Nanobody replacements against an AsnC family protein

The surface this nanobody covers comprises a helix, a loop and a strand of an AsnC family protein from Paracoccaceae, and it mixes charged and nonpolar side chains.

Target sequence: MTTCVFVQIRCKPGTTYKVAEEIALREIHSELYSTSGEYDLLMKLYIPEGEDIGKFINEHLLDIDGIERSLTTLTFKAF

Starting nanobody: QVQLQESGGGLVQPGGSLRLSCAASGSISDDNIMGWYRQTPGNQRELVATISRRGSPLYADSLKGRFTISRENAENTVYLQMNSLKPEDTAIYYCKYAKYLSGGKRIDYWGQGTQVTVSS

Backbone model:
């Protein structure tokens, strides 16, 4: 069973567009939005079965230049 | 809604070159990513390269330096130049069109695949 997670991403000033393009080129997400508030991007993705969620995010997302911090929210049930 | 037509595959000797092309037609979006994936029997499709409409490319790490992705936006066509081909590059190569909707959702369209065979 794949795990649906949401990741909020805070970007360095002026880098949000570049970060979003890099995420798009990696094609790891299902949905990606710019947002207001403390974070700049909201990403929805599905973690493959058998993958460590934290390791997957670290390896596939956090090496993108321009990301200051992220917050991963696990989900349990879709309604 | 988006149709993809791949071409350019075939049989080539090790060290040879091939150029794949893929033309997209139909409901073309202003915001899209085109790319190439490949698949060998019994394995999952793996990313080869993607490219934005602005021409920004991304390559799988193992393929840097040998493969070049480019695109022609006027024709909605993506190309993959494959040089210094090795037997391990033998696979079905699939074109992918990632259409981005105004609501942030990505819809993926896949070509039927073109066979690349590198025989030693």
């Amino acid at each position: 069973m794949t795990t649906c997670v949401f990741v909020q991403i805070r970007c360095k000033p002026g880098t949000t567009y570049k970060v979003a393009e890099e995420i798009a080129l990696r094609e790891i997400h299902s949905e990606l939005y710019s947002t207001s508030g403390e974070y700049d991007l909201l990403m929805k993705l599905y973690i493959p079965e058998g993958e460590d969620i934290g390791k997957f995010i670290n390896e596939h997302l956090l090496d993108i230049d321009g990301i200051e911090r992220s917050l991963t929210t696990l989900t349990f049930k879709a309604f | 809604q988006v149709q993809l037509q791949e071409s350019g595959g075939g049989l080539v000797q090790p060290g040879g070159s091939l150029r794949l092309s893929c033309a997209a037609s139909g409901s073309i979006s202003d915001d899209n990513i085109m790319g190439w994936y490949r698949q060998t029997p019994g394995n999952q499709r793996e990313l080869v390269a993607t490219i934005s409409r602005r021409g920004s490319p991304l390559y799988a790490d193992s393929l840097k330096g040998r493969f070049t992705i480019s695109r022609e936006n006027a024709e909605n066509t993506v190309y993959l130049q494959m040089n210094s081909l090795k037997p391990e590059d033998t696979a079905i190569y699939y074109c992918k069109y990632a259409k981005y909707l105004s609501g942030g959702k990505r819809i993926d369209y896949w070509g039927q695949g073109t066979q690349v065979t590198v025989s030693s």

Numbering runs sequentially along each chain, not by an antibody scheme, and residues are the binder's unless marked as the target's. Initially, CDR1 and CDR2 lie against the target's helix around E21 and L25, while CDR3 follows the target from E27 to Y33.

All structures and outcomes here come from computation, not from an assay. Each round modifies the reference, meaning the best design so far, and is compared with it.

1. What do G104M and R106Y do in CDR3? Result: a predicted loss, so the starting design remains the reference. G104 makes a backbone hydrogen bond with target L32, while R106 rests on target E27 and bonds to the backbone of target H29 and S30. The variant cannot be placed reliably, so its contacts are unknown.

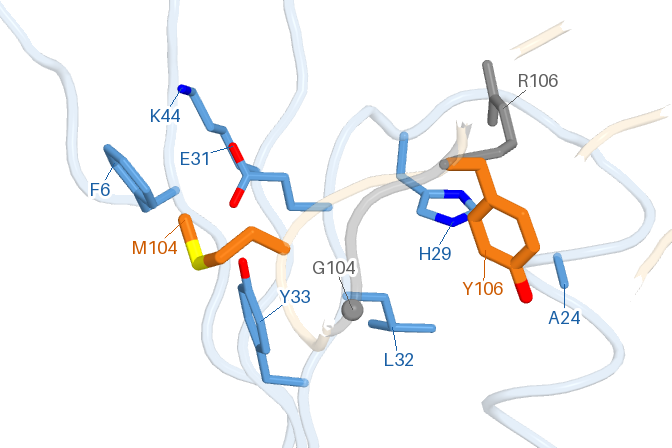
G104M and R106Y overlaid on the reference pose near target H29, E31 and L32, with old side chains gray, new ones orange and target residues blue. In every panel, a dashed line is a polar contact in that particular model; only those that persist from model to model count as bonds in the text.

2. How do Y100R, G103D and R106G fare? Result: predicted binding is reduced, and none is kept. They remove the ring touching target H29 and the arginine beside target E27, and alter the glycine whose backbone bonds to target Y33. No dependable pose emerges to show which change matters.

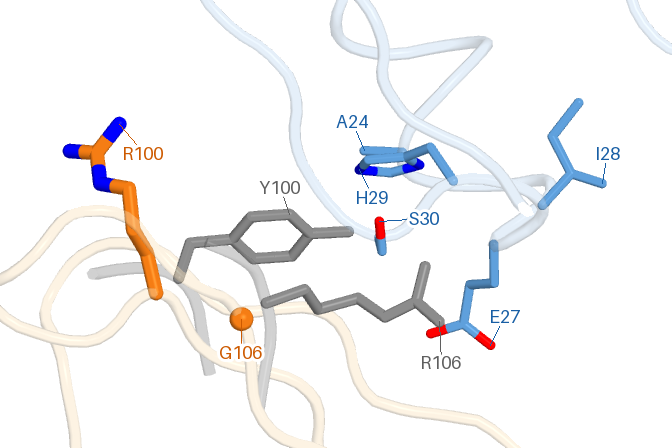
Y100R and R106G overlaid on the reference pose near target E27, H29 and S30.

3. What follows from I33L, K96R and R106W? Result: the set is predicted to be deleterious and is dropped. I33 sits against target A24 and L25, and K96 forms a salt bridge with target E27, which R106 also touches. The first two replacements preserve chemical character but change shape; where any of the new side chains would sit is uncertain.

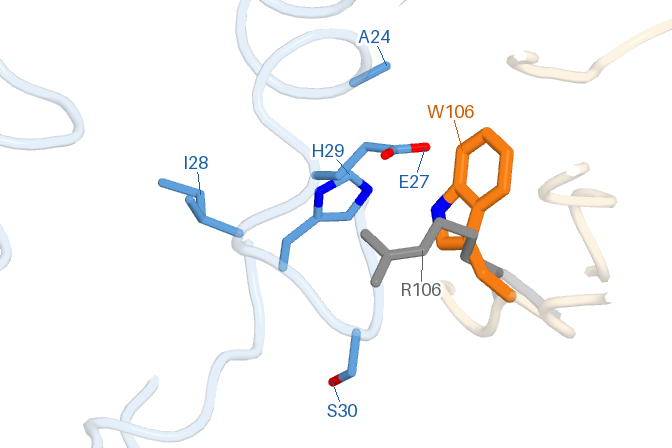
R106W overlaid on the reference pose near target E27, H29 and S30.

4. What happens with I33P and S52R? Result: the pair underperforms in silico, and the reference stands. Proline replaces a nonpolar contact with the target's helix, and arginine replaces a small hydrogen-bond partner of target E21. Arginine may be too large despite its complementary charge, but there is no trustworthy pose to check.

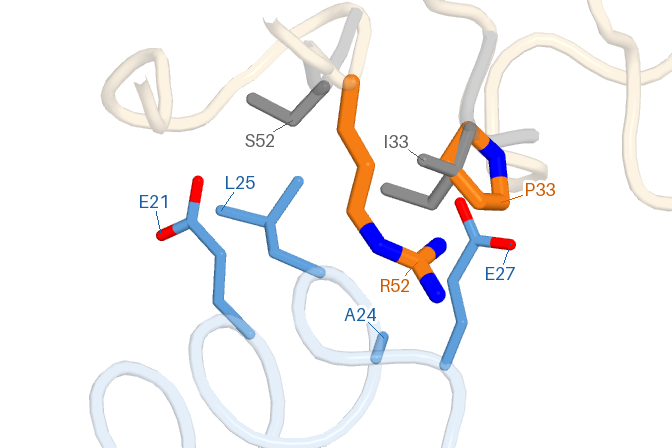
I33P and S52R near target E21, A24 and L25.

5. How does CDR2 respond to S52T and L58Y? Result: predicted binding is essentially unchanged, and neither is adopted. T52 touches target E21 and L25 but lacks serine's hydrogen bond, while Y58, like leucine, lies against target L25 and R26. Elsewhere, L47 meets target R26, Y100 leaves target H29, and R106 loses its backbone bond to target S30.

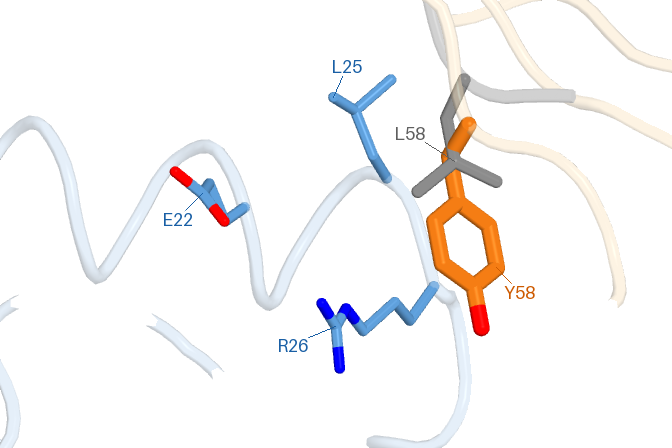
L58Y beside target E22, L25 and R26.

6. What about S52D and K105H? Result: they are expected to reduce affinity and are discarded. S52 bonds to target E21, and K105 lies along target E31. The variant's placement is unresolved, but adding negative charge and removing positive charge beside glutamates is plausibly unfavorable.

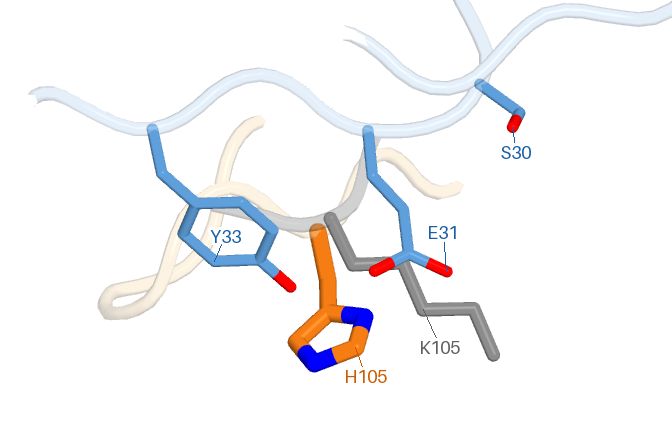
K105H beside target S30, E31 and Y33.

7. What is the effect of T50L and R54W? Result: a predicted loss, leaving the reference in place. Leucine lacks the hydroxyl that T50 offers to the backbone of target L25, and tryptophan cannot reproduce R54's salt bridge with target E21. Either could matter, and no reliable pose is available.

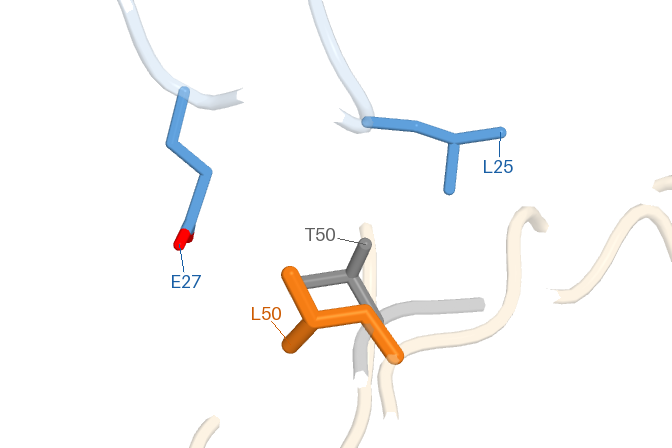
T50L beside target L25 and E27.

8. What does L58Y do alone? Result: it is predicted to be beneficial, and this design becomes the reference. Tyrosine keeps leucine's contacts with target L25 and R26, and its broader ring may cover them better, although R106 loses contact with target E27 and S30. By inference, S52T offsets this benefit in round 5.

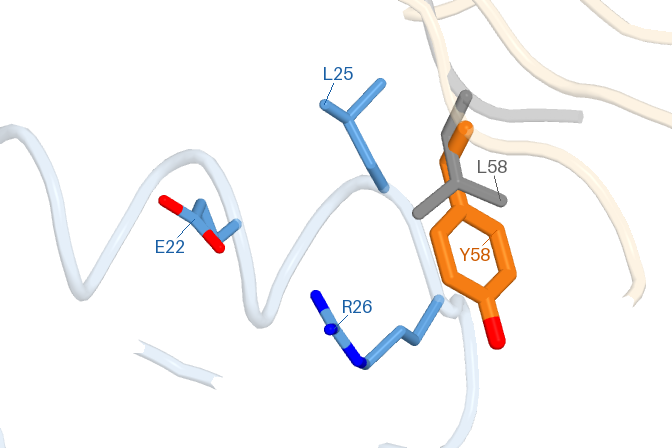
L58Y with target E22, L25 and R26.

9. How do T50V, G104T and R106E compare? Result: predicted binding is reduced, so all are set aside. V50 still touches target L25 but loses the hydrogen bond, and both it and K96 stop packing against target E27. E106 loses arginine's bond to target H29. Where glycine only grazes the strand, T104 touches target E31 and bonds to target Y33, and its neighbors gain backbone bonds, apparently without compensating.

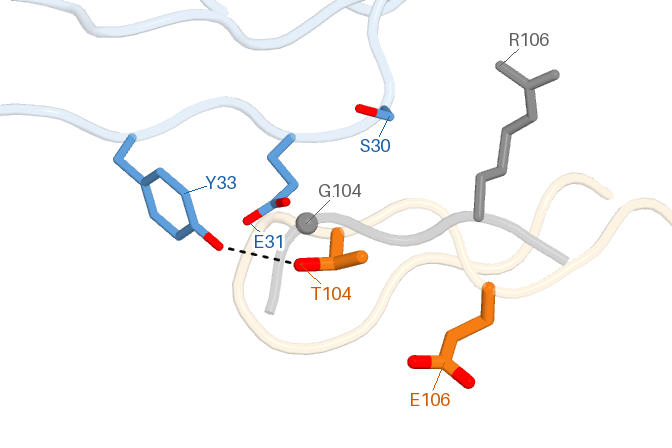
G104T and R106E near target S30, E31 and Y33, with the reference overlaid on the new pose.

10. What comes of A98S and K105R? Result: the pair is predicted to be neutral, and the reference stays. S98 adds a hydrogen bond to target E27, which alanine scarcely reaches, and R105 keeps lysine's contact with target E31. An extra bond need not improve the prediction.

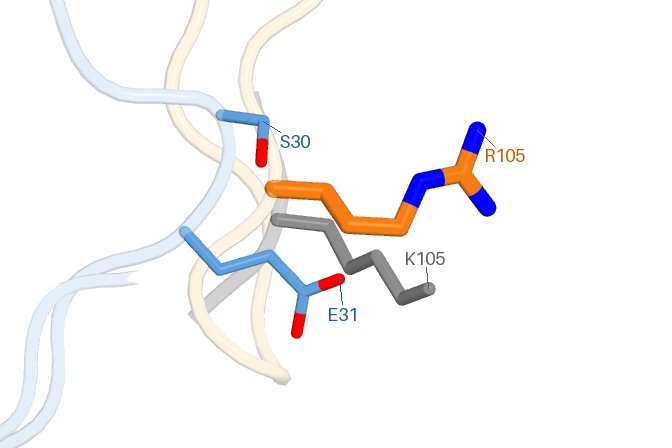
K105R beside target S30 and E31.

11. And K105R by itself? Result: predicted binding is about the same, and the replacement is not retained. Here arginine makes no lasting contact, suggesting that lysine's packing against target E31 contributes little.

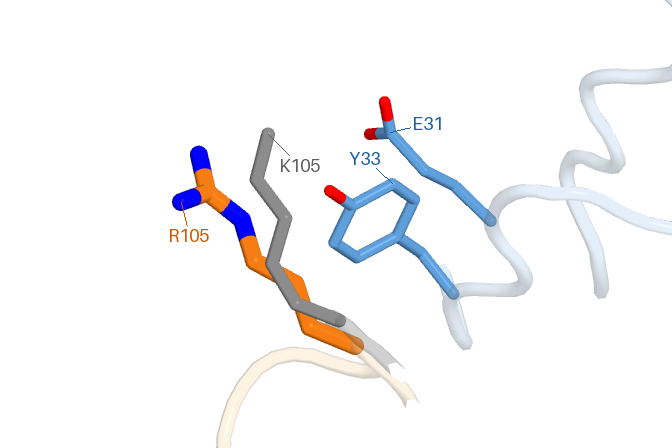
K105R with target E31 and Y33.

12. What does T50D do? Result: a large predicted loss, so threonine stays. T50 bonds to the backbone of target L25 and nestles against target L25 and E27. The variant has no reliable pose, but aspartate would remove a hydrogen-bond donor and probably repel that glutamate.

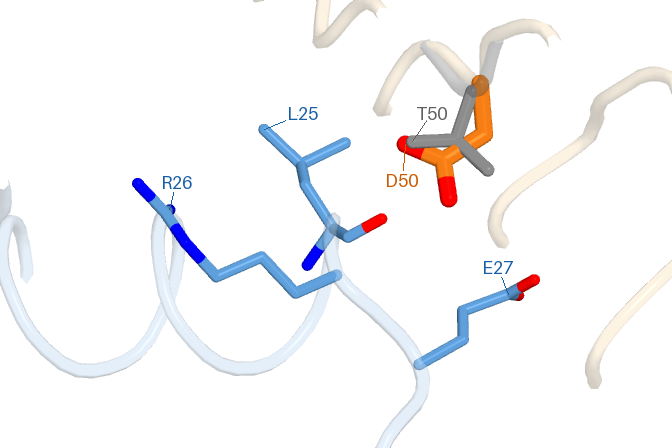
T50D overlaid on the reference pose near target L25, R26 and E27.

13. How do R53I, Y100P and K105R fare? Result: the trio outperforms the reference in silico and is carried forward. Position 53 has no stable contact before or after, P100 gives up tyrosine's hydrogen bond and packing with target H29, and R105 still touches target E31. These contacts do not explain the gain.

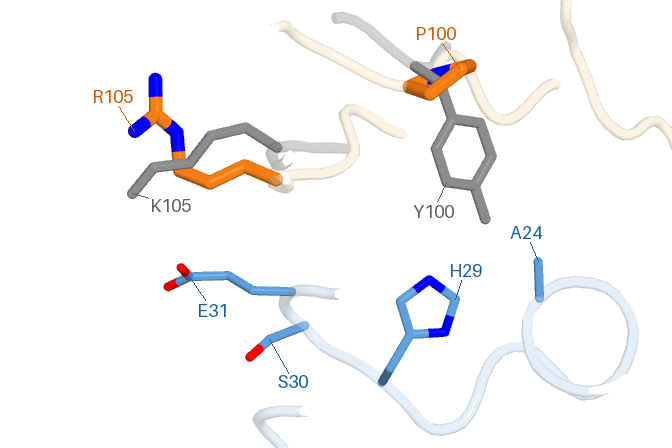
Y100P and K105R near target H29, S30 and E31.

14. What happens with A98S and D108S? Result: they are expected to enhance affinity, and both join the reference. S98 bonds to target E27 and framework Y37 gains packing against it, while R106 loses its bond to target H29. Neither residue at 108 makes a steady contact, but D108 lies near target E27 in the starting design, so removing its charge may ease repulsion. This round cannot separate the two replacements.

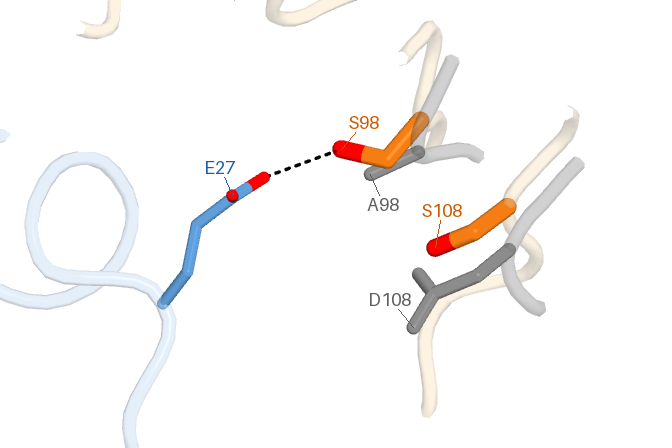
A98S and D108S around target E27.

15. What follows from P57S and L101M? Result: predicted binding is improved, and both are kept. Position 57 only brushes target L25 with either side chain, and position 101 has no lasting contact. S56 gains a hydrogen bond to target K18 while S98 loses its bond to target E27, so the effect may be indirect.

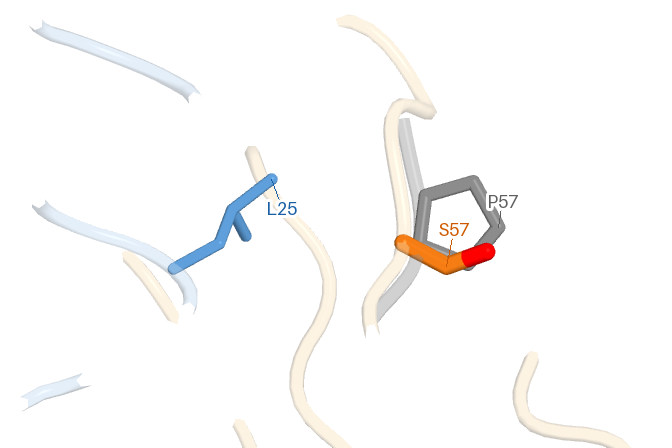
P57S near target L25.

16. What do S56D and Y58W do? Result: they are predicted to be deleterious, and the reference holds. W58 keeps tyrosine's contacts with target L25 and R26. D56 loses serine's hydrogen bonds to target K18 and E21 and brings negative charge close to that glutamate, a plausible cause that is not tested alone.

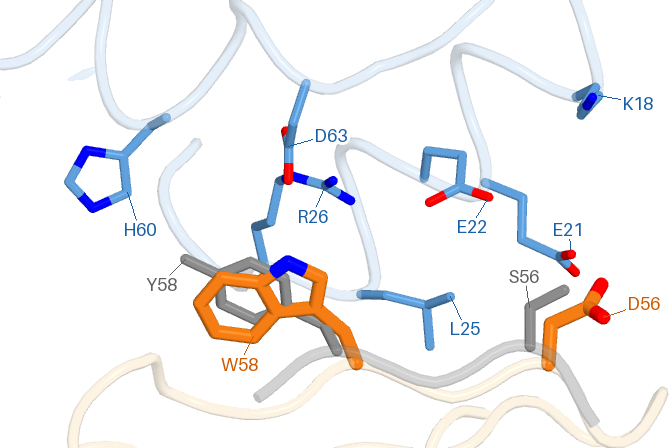
S56D and Y58W near target K18, E21, L25 and R26.

The best design overall comes from round 15. It carries R53I, P57S, L58Y, A98S, Y100P, L101M, K105R and D108S, with a large predicted gain over the start and a confidently modelled interface.

Final nanobody: QVQLQESGGGLVQPGGSLRLSCAASGSISDDNIMGWYRQTPGNQRELVATISIRGSSYYADSLKGRFTISRENAENTVYLQMNSLKPEDTAIYYCKYSKPMSGGRRISYWGQGTQVTVSS

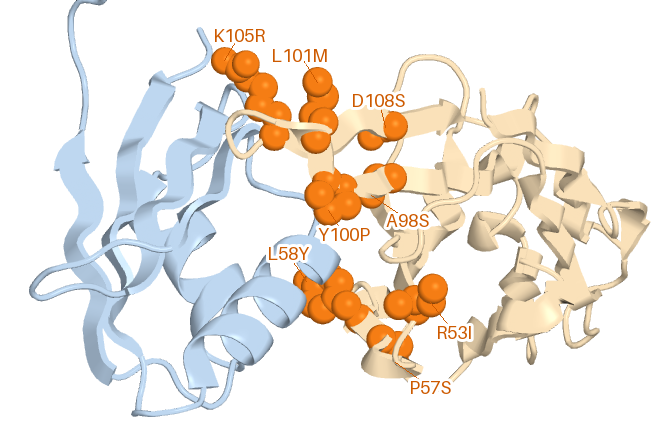
The final complex, with the target pale blue, the binder pale orange and side chains that differ from the start as orange spheres.

The predictions favor a binder that covers target L25 and offers hydrogen-bond donors or positive charges to the nearby glutamates. Nonpolar I33 and aromatic Y58 provide the cover, with T50 adding a hydroxyl for the target's backbone. Small polar S52 and S56 join positive R54 around target E21, while Y37 and K96 engage target E27. G103 and G104 meet the target's strand through their backbones, and position 105 accepts lysine or arginine.

The predictions disfavor acidic side chains near those glutamates, most clearly at position 50 and, from combined replacements, at 52 and 56. Every variant lacking T50, G103, G104 or R106 underperforms in silico, so keeping them is prudent, although only position 50 is tested alone and R106 has no steady contact in the final model.